The target is a tellurite resistance TerB family protein from Bacteroidota.

Target sequence: MGIFDKFFKNASSESKFVYTPKSEQEAWVAILYACAGAEGNVSDVEIEKISSVVVLKTLFNPYKTQLVPTLFKPVIDAFKQVGSKALIDSSAPLIADENKATLFCLVFDLLLADGTLGEGEKEIAEYLIEKLNLDSGIAEKIIEVLLIKNKYAVVIRG

Starting nanobody, numbered sequentially along the chain: QVQLQESGGGSVQAGGSLRLSCVASGSGVRLIVVDWYRQAPGKQRELVAGIGKSGRAYYGDFVKGRFTISRDNAKNTVYLQMDSLKPEDTAVYYCAAIVITADGDVEFYWGHGTQVTVSS

In silico complex, binder last:
């Protein structure tokens, strides 16, 4: 530790911020948001699609009285502090096994939503498959079907 | 700096109507998802309604059918039309929003609240 570290620890790149979702529902939002943000800021289209997951799926019925923005706030704040992979690391353990394929399907559909699939988005999708311990055969089928669904709407880069 | 400003609150007799507005200030700021909440004295804050940028709306179970949420994206404004008001609707009403700032940052804000009072 250098002589100046005691004076500049607040400016240090080392962070002790720890994000822990408080529920599986928050973990879903965290994973969706982390994946959408893999190449930078999350777009308005991506925010609205994540919001639609919360509004439309019965998994979130207990949270309709605690609201879409309140599930998002801790995720937005955490993403700024620790980035995409850390959000996935802390959130993936909270996803029930029977929900993992559904969540990956929603993530990949979200990544296709802005009309391009970049290298960062491919990388984060692969990272998520690993952290969920999702069967590779199921992941491949989901990718194949969603590319069929989005034919003529998506440009694949790199 | 972004601010959310509610307006349209006030006093009304039971059976009456009020229209609340929530507007975001700041150059280049866009409202993406906006919820209305209310908090009566001694009660927890609860969802009234919410709306996404596309206009997809959702409502708390207890206000379904009496209130309508809408938005005007050109004015960066969300409205809550409250009809057939009851004394039980007396509360402070807050908007809360996910916004995108001019710099492309995603932010969350609460409004300051507006009082709605419904007398019998």
């Amino acid at each position: 530790m250098g002589i100046f570290d005691k004076f500049f620890k607040n400016a240090s790149s080392e962070s002790k911020f720890v994000y822990t979702p408080k529920s599986e529902q928050e973990a879903w939002v965290a994973i969706l948001y982390a994946c959408a943000g893999a190449e930078g800021n999350v777009s308005d289209v991506e925010i609205e699609k994540i919001s639609s997951v919360v509004v439309l799926k019965t998994l979130f019925n207990p949270y309709k009285t605690q609201l879409v923005p309140t599930l998002f706030k801790p995720v937005i704040d955490a993403f700024k502090q620790v980035g995409s992979k850390a959000l996935i690391d802390s959130s993936a353990p909270l996803i029930a096994d029977e929900n993992k394929a559904t969540l990956f399907c929603l993530v990949f559909d979200l990544l296709l939503a802005d009309g391009t699939l970049g290298e960062g988005e491919k990388e984060i999708a692969e990272y998520l498959i690993e952290k969920l311990n999702l069967d590779s055969g199921i992941a491949e089928k989901i990718i194949e079907v969603l590319l069929i669904k989005n034919k003529y709407a998506v440009v694949i880069r790199g | 700096q972004v601010q959310l400003q509610e307006s349209g609150g006030g006093s009304v007799q039971a059976g009456g109507s009020l229209r609340l507005s929530c507007v975001a200030s700041g150059s280049g700021v866009r409202l993406i998802v906006v919820d209305w909440y209310r908090q009566a004295p001694g009660k927890q804050r609860e969802l009234v309604a919410g709306i996404g940028k596309s206009g997809r709306a959702y409502y708390g179970d207890f206000v379904k059918g009496r209130f309508t949420i809408s938005r005007d994206n050109a004015k960066n404004t969300v409205y809550l039309q409250m009809d057939s008001l009851k004394p039980e609707d007396t509360a402070v009403y807050y908007c809360a929003a996910i916004v995108i700032t001019a710099d492309g940052d995603v932010e969350f804000y609460w409004g300051h609240g507006t009082q709605v009072t419904v007398s019998s």

All structures and binding outcomes here are predictions from computer-built interfaces, not measurements.

## Variant 1

How does K53R+F108Q, spanning CDR2 and CDR3, compare with the starting nanobody?

It is predicted to be very harmful and is dropped. R53 keeps the lysine's salt bridge to target D44, and Q108 lies against target P69 and K73 as the phenylalanine did. Binder G104 loses a backbone hydrogen bond to target N41, but the contacts hardly explain so large a decline.

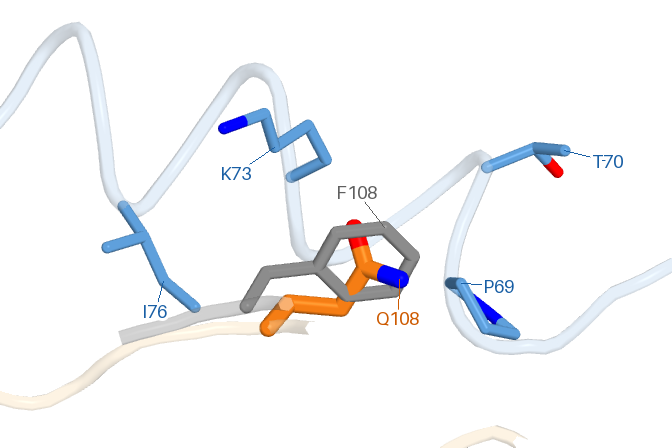
F108Q beside target P69 and K73, with the old side chain gray, the new one orange and target residues blue. These views use one predicted model apiece and draw its polar contacts as dashes; the discussion ignores those that don't recur across predictions.

## Variant 2

What does K53R+I98M+G104D do?

It is far inferior by the score. The original residues reach target D44, I47, F72, I76 and N41, but the variant cannot be placed reliably on the target, so no single mutation can be blamed.

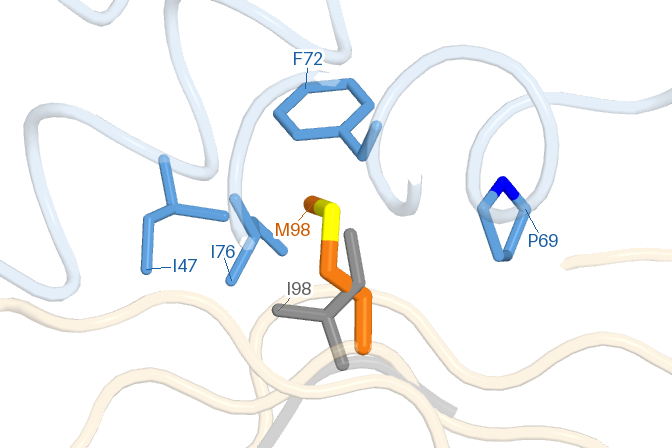
I98M laid onto the earlier pose, near target I47, F72 and I76.

## Variant 3

What follows from D35G in CDR1?

It is predicted to be harmful. D35 rests against target P69, while glycine makes no lasting contact, so removing the side chain probably leaves a gap.

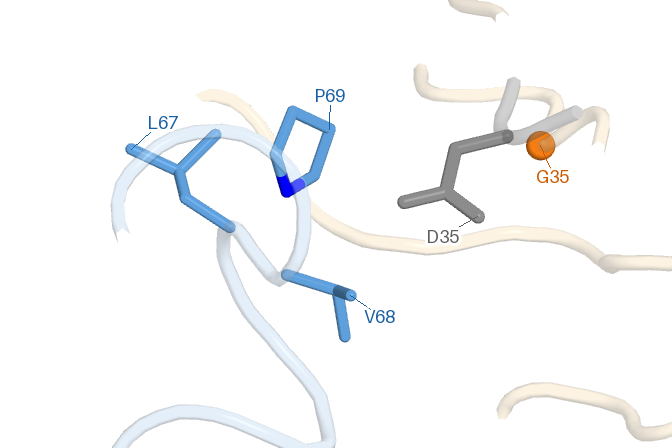
D35G near target L67, V68 and P69.

## Variant 4

How does K53S+V106I fare?

It is inferior by the score. S53 hydrogen-bonds to target E48 but gives up the salt bridge to D44. In CDR3, I106 keeps valine's contacts with target I47, I76 and K80, while binder I100, G104 and E107 each lose an interaction. Either mutation could be responsible.

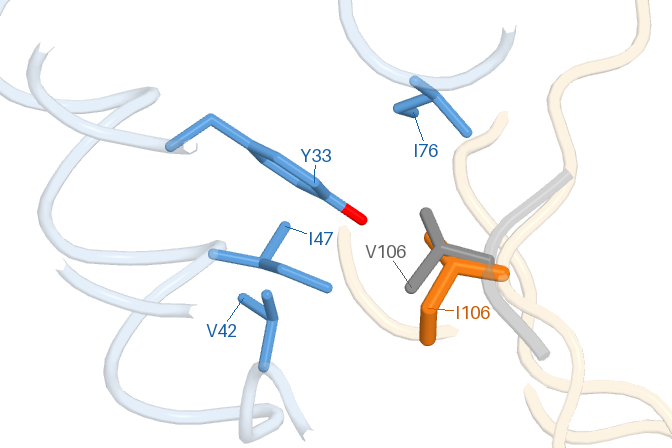
V106I near target V42, I47 and I76.

## Variant 5

What is the effect of G52L+K53R+G104D?

It is predicted to be helpful and replaces the starting nanobody as the working design. In CDR2, G52 only grazes target E48, whereas leucine packs against E48 and S51. R53 and D104 preserve their predecessors' bonds, and binder E107 loses its salt bridge to target K80. Leucine filling space along the helix is a plausible cause, though it is not tested alone.

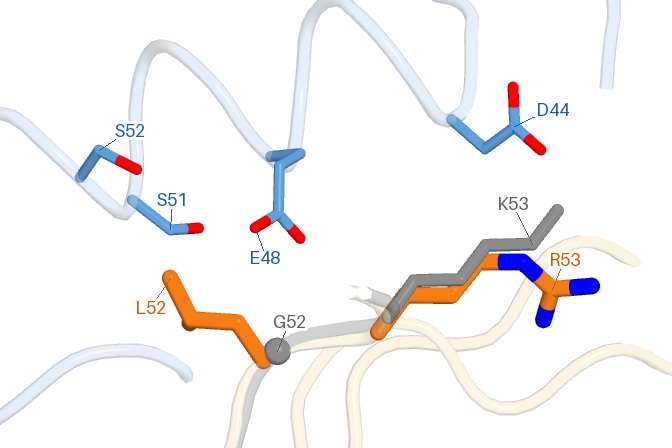
K53R and G52L beside target D44, E48, S51 and S52.

## Variant 6

How does R53S+F108Q compare with this working design?

It is superior by the score, and both mutations carry forward. The binder shifts, and S53 gives up the salt bridge to target D44. Where F108 lay on target P69 and K73, Q108 hydrogen-bonds to the backbone of T65 and V68 and packs against Q66 and V68. Framework Y37 gains a bond to the backbone of target K64.

Glutamine's amide suits exposed backbone around a loop. Both S53 and Q108 appeared in earlier losing variants, so their value seems to depend on the surrounding residues and pose.

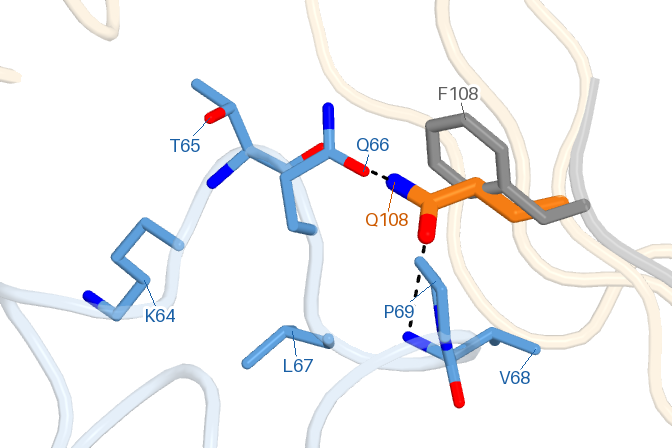
F108Q near target T65, Q66 and V68, with the old binder laid onto the new pose.

## Variant 7

What happens with S54A+Q108E?

The pair is predicted to be harmful. In CDR2, A54 lacks serine's hydroxyl and bonds to target E48 through its backbone. E108 leaves the T65 loop for target K73, and the pose shifts. Glutamate cannot donate hydrogen bonds as glutamine does, which may matter, although the two mutations are not separated.

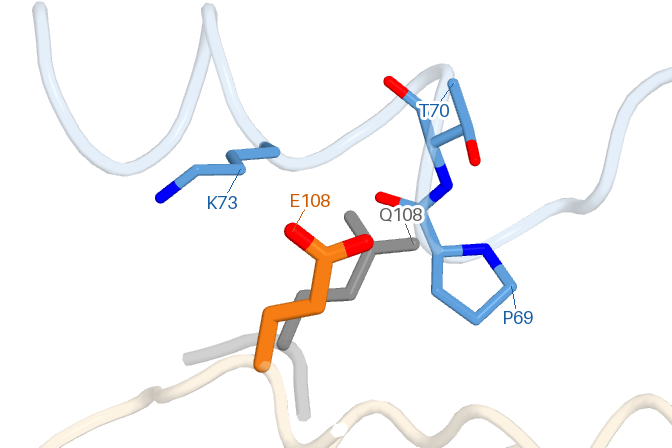
Q108E near target P69 and K73, with the old binder laid onto the new pose.

## Variant 8

Where does I32V+L52K+E107N, with one mutation in each CDR, rank?

By the score it is far inferior, and no dependable pose emerges. In the working design, I32 covers target I47 and E48, L52 covers E48, S51, S52 and V55, and E107 pairs with K73. Lysine may fit poorly in leucine's packed site, but that is conjecture without a pose.

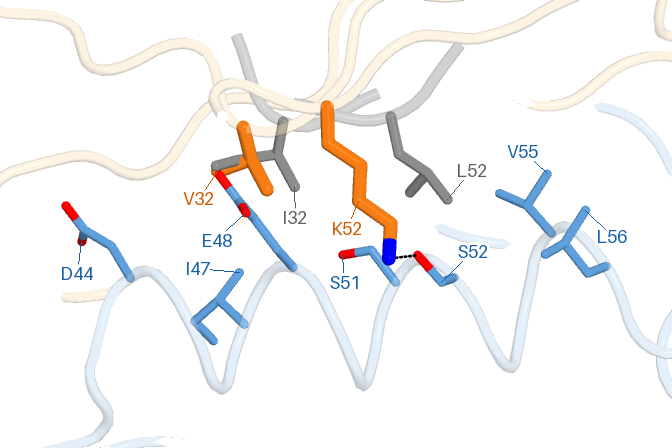
L52K and I32V near target I47, E48, S51 and V55.

## Variant 9

What does R30Y do in CDR1?

The prediction is that it is harmful. Tyrosine trades a salt bridge to target D44 for a hydrogen bond to E48. Binder D104 now sits near the like-charged D44, and I32 and L52 lose packing. This acidic patch appears to favor a positive partner at position 30.

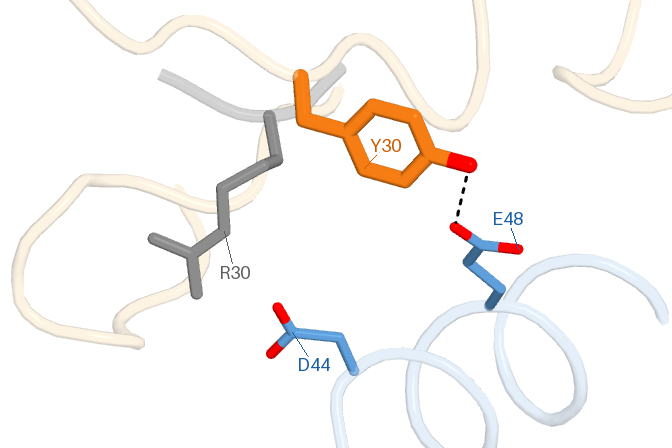
R30Y beside target D44 and E48.

## Variant 10

How does Q108L fare?

It is inferior by the score. Leucine cannot make glutamine's side-chain hydrogen bonds and settles against target K73. The pose shifts, and binder Y37 loses its bond to target K64. This single mutation suggests that Q108 holds the binder at the loop.

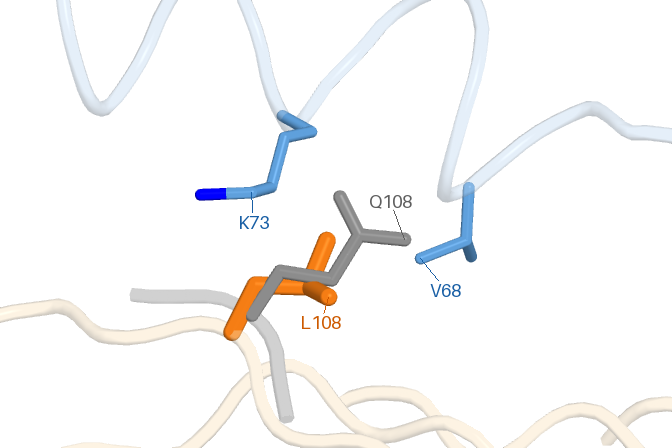
Q108L near target V68 and K73, with the old binder laid onto the new pose.

## Variant 11

What comes of I98M alone, in CDR3?

It is predicted to be helpful and joins the working design. I98 touches target L67 and V68, whereas methionine reaches V68 and F72. Binder V106 moves from target I47 to V68, and E107 loses its salt bridge to K73. The longer, flexible side chain probably fits this hydrophobic patch better in the present pose, a benefit not seen amid the other mutations of variant 2.

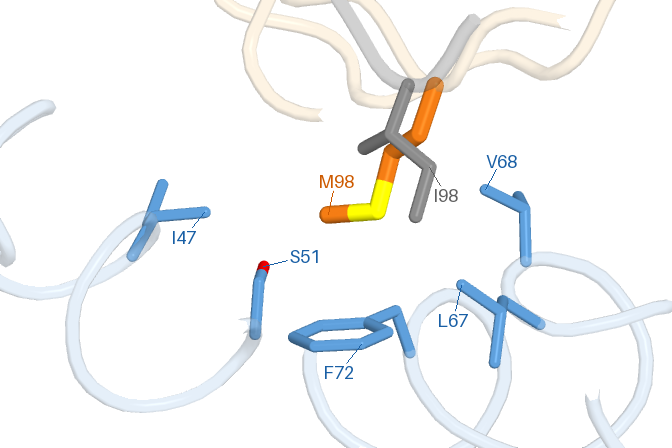
I98M among target L67, V68 and F72.

## Variant 12

What if M98I+D104G+Q108F restores the starting CDR3?

The result is far inferior by the score. The binder shifts, with I98 on target I47, P69 and F72, and F108 on P69 and K73. The hydrogen bonds from position 108 to the backbone of target T65, L67 and V68 disappear. Position 104 makes little contact either way.

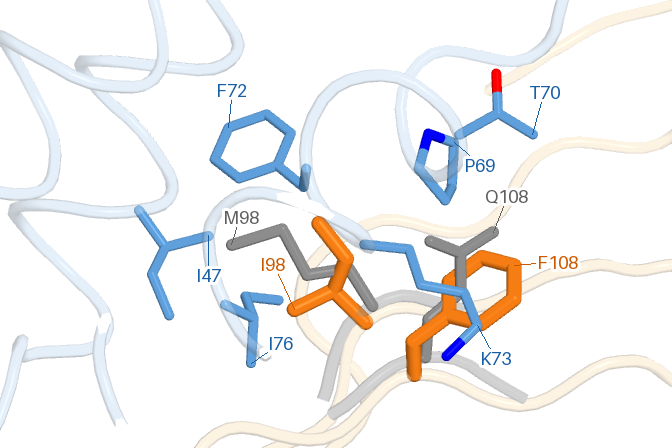
Q108F and M98I near target I47, P69, F72 and K73, with the old binder laid onto the new pose.

## Variant 13

And what does Q108F do by itself?

It is predicted to be very harmful. The ring packs against target P69, F72 and K73 but cannot replace the backbone bonds, and binder Y37 moves from target K64 and T65 to Q66. This isolates glutamine's value in the working design and could account for much of the previous result.

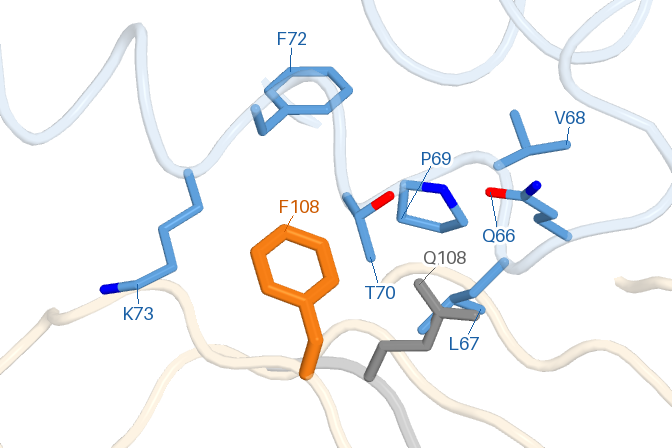
Q108F near target V68, P69, F72 and K73.

## Variant 14

How does R56Y+Q108S compare?

The score marks it as inferior. In CDR2, Y56 adds target V55 to arginine's contact with L56. S108 bonds to the backbone of target P69 instead of the T65 loop, and the pose shifts. Serine may be too short to stand in for glutamine, while tyrosine's own effect remains unknown.

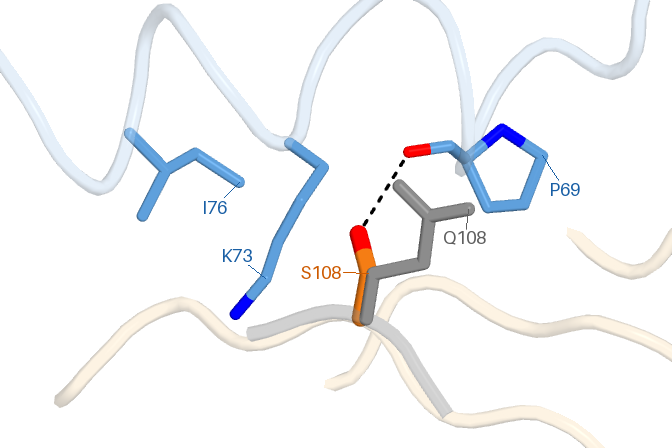
Q108S near target P69 and K73, with the old binder laid onto the new pose.

## Variant 15

What is the outcome of S54A+R56I?

Together they are predicted to be very harmful. A54 again bonds to target E48 through its backbone, and I56 only brushes the helix where arginine packed against target L56. The binder shifts and Y37 loses target K64 and T65, suggesting that CDR2 also helps set the pose.

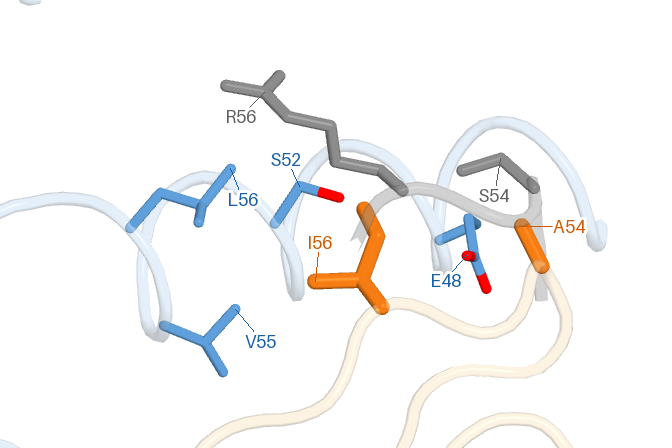
R56I and S54A near target E48, V55 and L56.

## Variant 16

How does D35Q+L52V+D105T do?

It is far inferior by the score. Positions 35 and 105 are at the fringe of the interface before and after. V52 keeps only target S52 of leucine's broad footprint, and binder S54 loses its bond to target E48. Reduced packing is a likely cause, despite new salt bridges elsewhere.

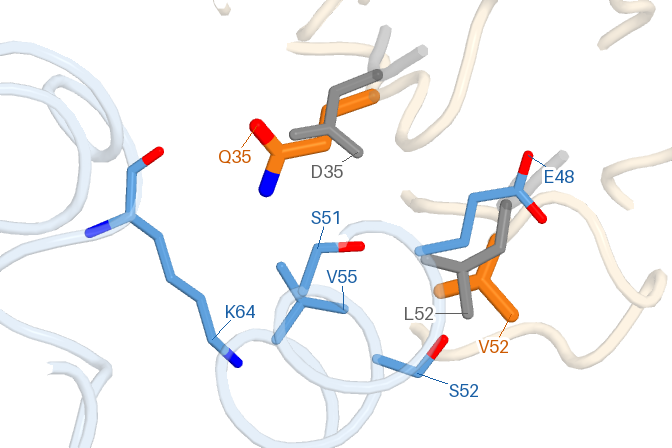
L52V and D35Q near target E48, S52, V55 and K64.

## Variant 17

What does L52Q+Y58V+E107V bring?

A very harmful effect is predicted. Q52 bonds to the backbone of target E48 but loses S51, S52 and V55. In CDR2, V58 keeps target L56 but also loses V55, while position 107 stays marginal. Uncovering the hydrophobic V55 may outweigh the added hydrogen bonding.

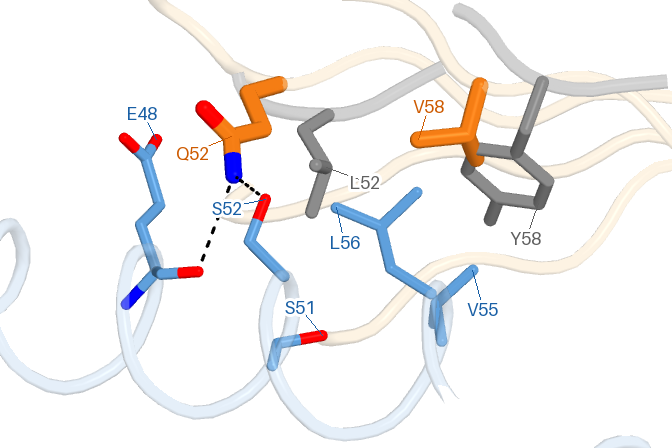
L52Q and Y58V near target E48, S51, V55 and L56.

## Variant 18

Where does R30N+R56D stand?

It stands far inferior by the score. N30 loses the salt bridge to target D44, and D56 no longer holds target L56. As with R30Y, binder D104 ends up near D44 and L52 loses packing. Removing two positive charges and adding a negative one probably suits this acidic helix poorly.

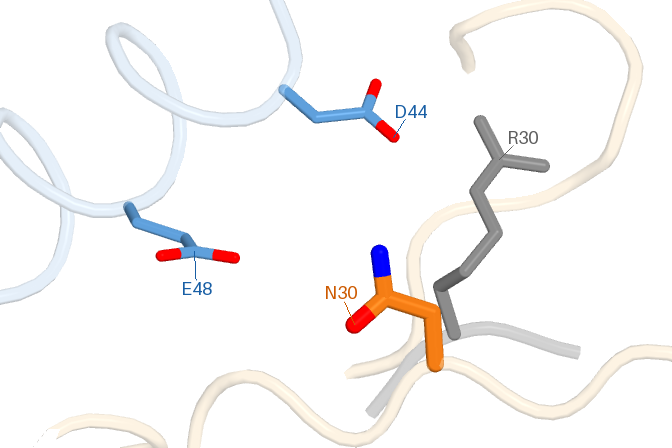
R30N beside target D44 and E48.

## What the target wants

The best design is variant 11, which differs from the start by G52L+K53S+I98M+G104D+F108Q. It is far superior to the start by the score, and its interface is modelled with confidence.

Final sequence: QVQLQESGGGSVQAGGSLRLSCVASGSGVRLIVVDWYRQAPGKQRELVAGILSSGRAYYGDFVKGRFTISRDNAKNTVYLQMDSLKPEDTAVYYCAAMVITADDDVEQYWGHGTQVTVSS

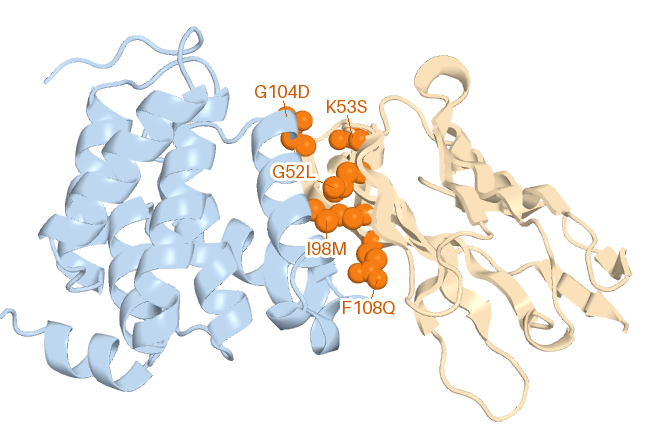
The final complex, with the target pale blue, the binder pale orange and the side chains that differ from the start as orange spheres.

Along the target helix from D44 to L56, the predictions favor a positive charge at binder position 30, hydrophobic I32 and I100 against target I47, and leucine at 52. Binder S54 offers a hydroxyl to target E48, while the long R56 and aromatic Y58 cover L56 and V55. Support for positions 32, 52, 54, 56 and 58 comes from combined mutations, and position 100 is untested.

At target V68, F72 and I76, the predictions favor hydrophobic packing from binder M98 and V106. Around the T65 loop, they favor glutamine at 108, bonding to the target backbone with support from framework Y37 and W110.

In this pose, the predictions argue against hydrophobic, short or acidic replacements for Q108, removing the charge at 30, and smaller or polar residues at 52. They also caution against judging a mutation apart from its setting, since Q108 and M98 each appear in both losing and winning variants.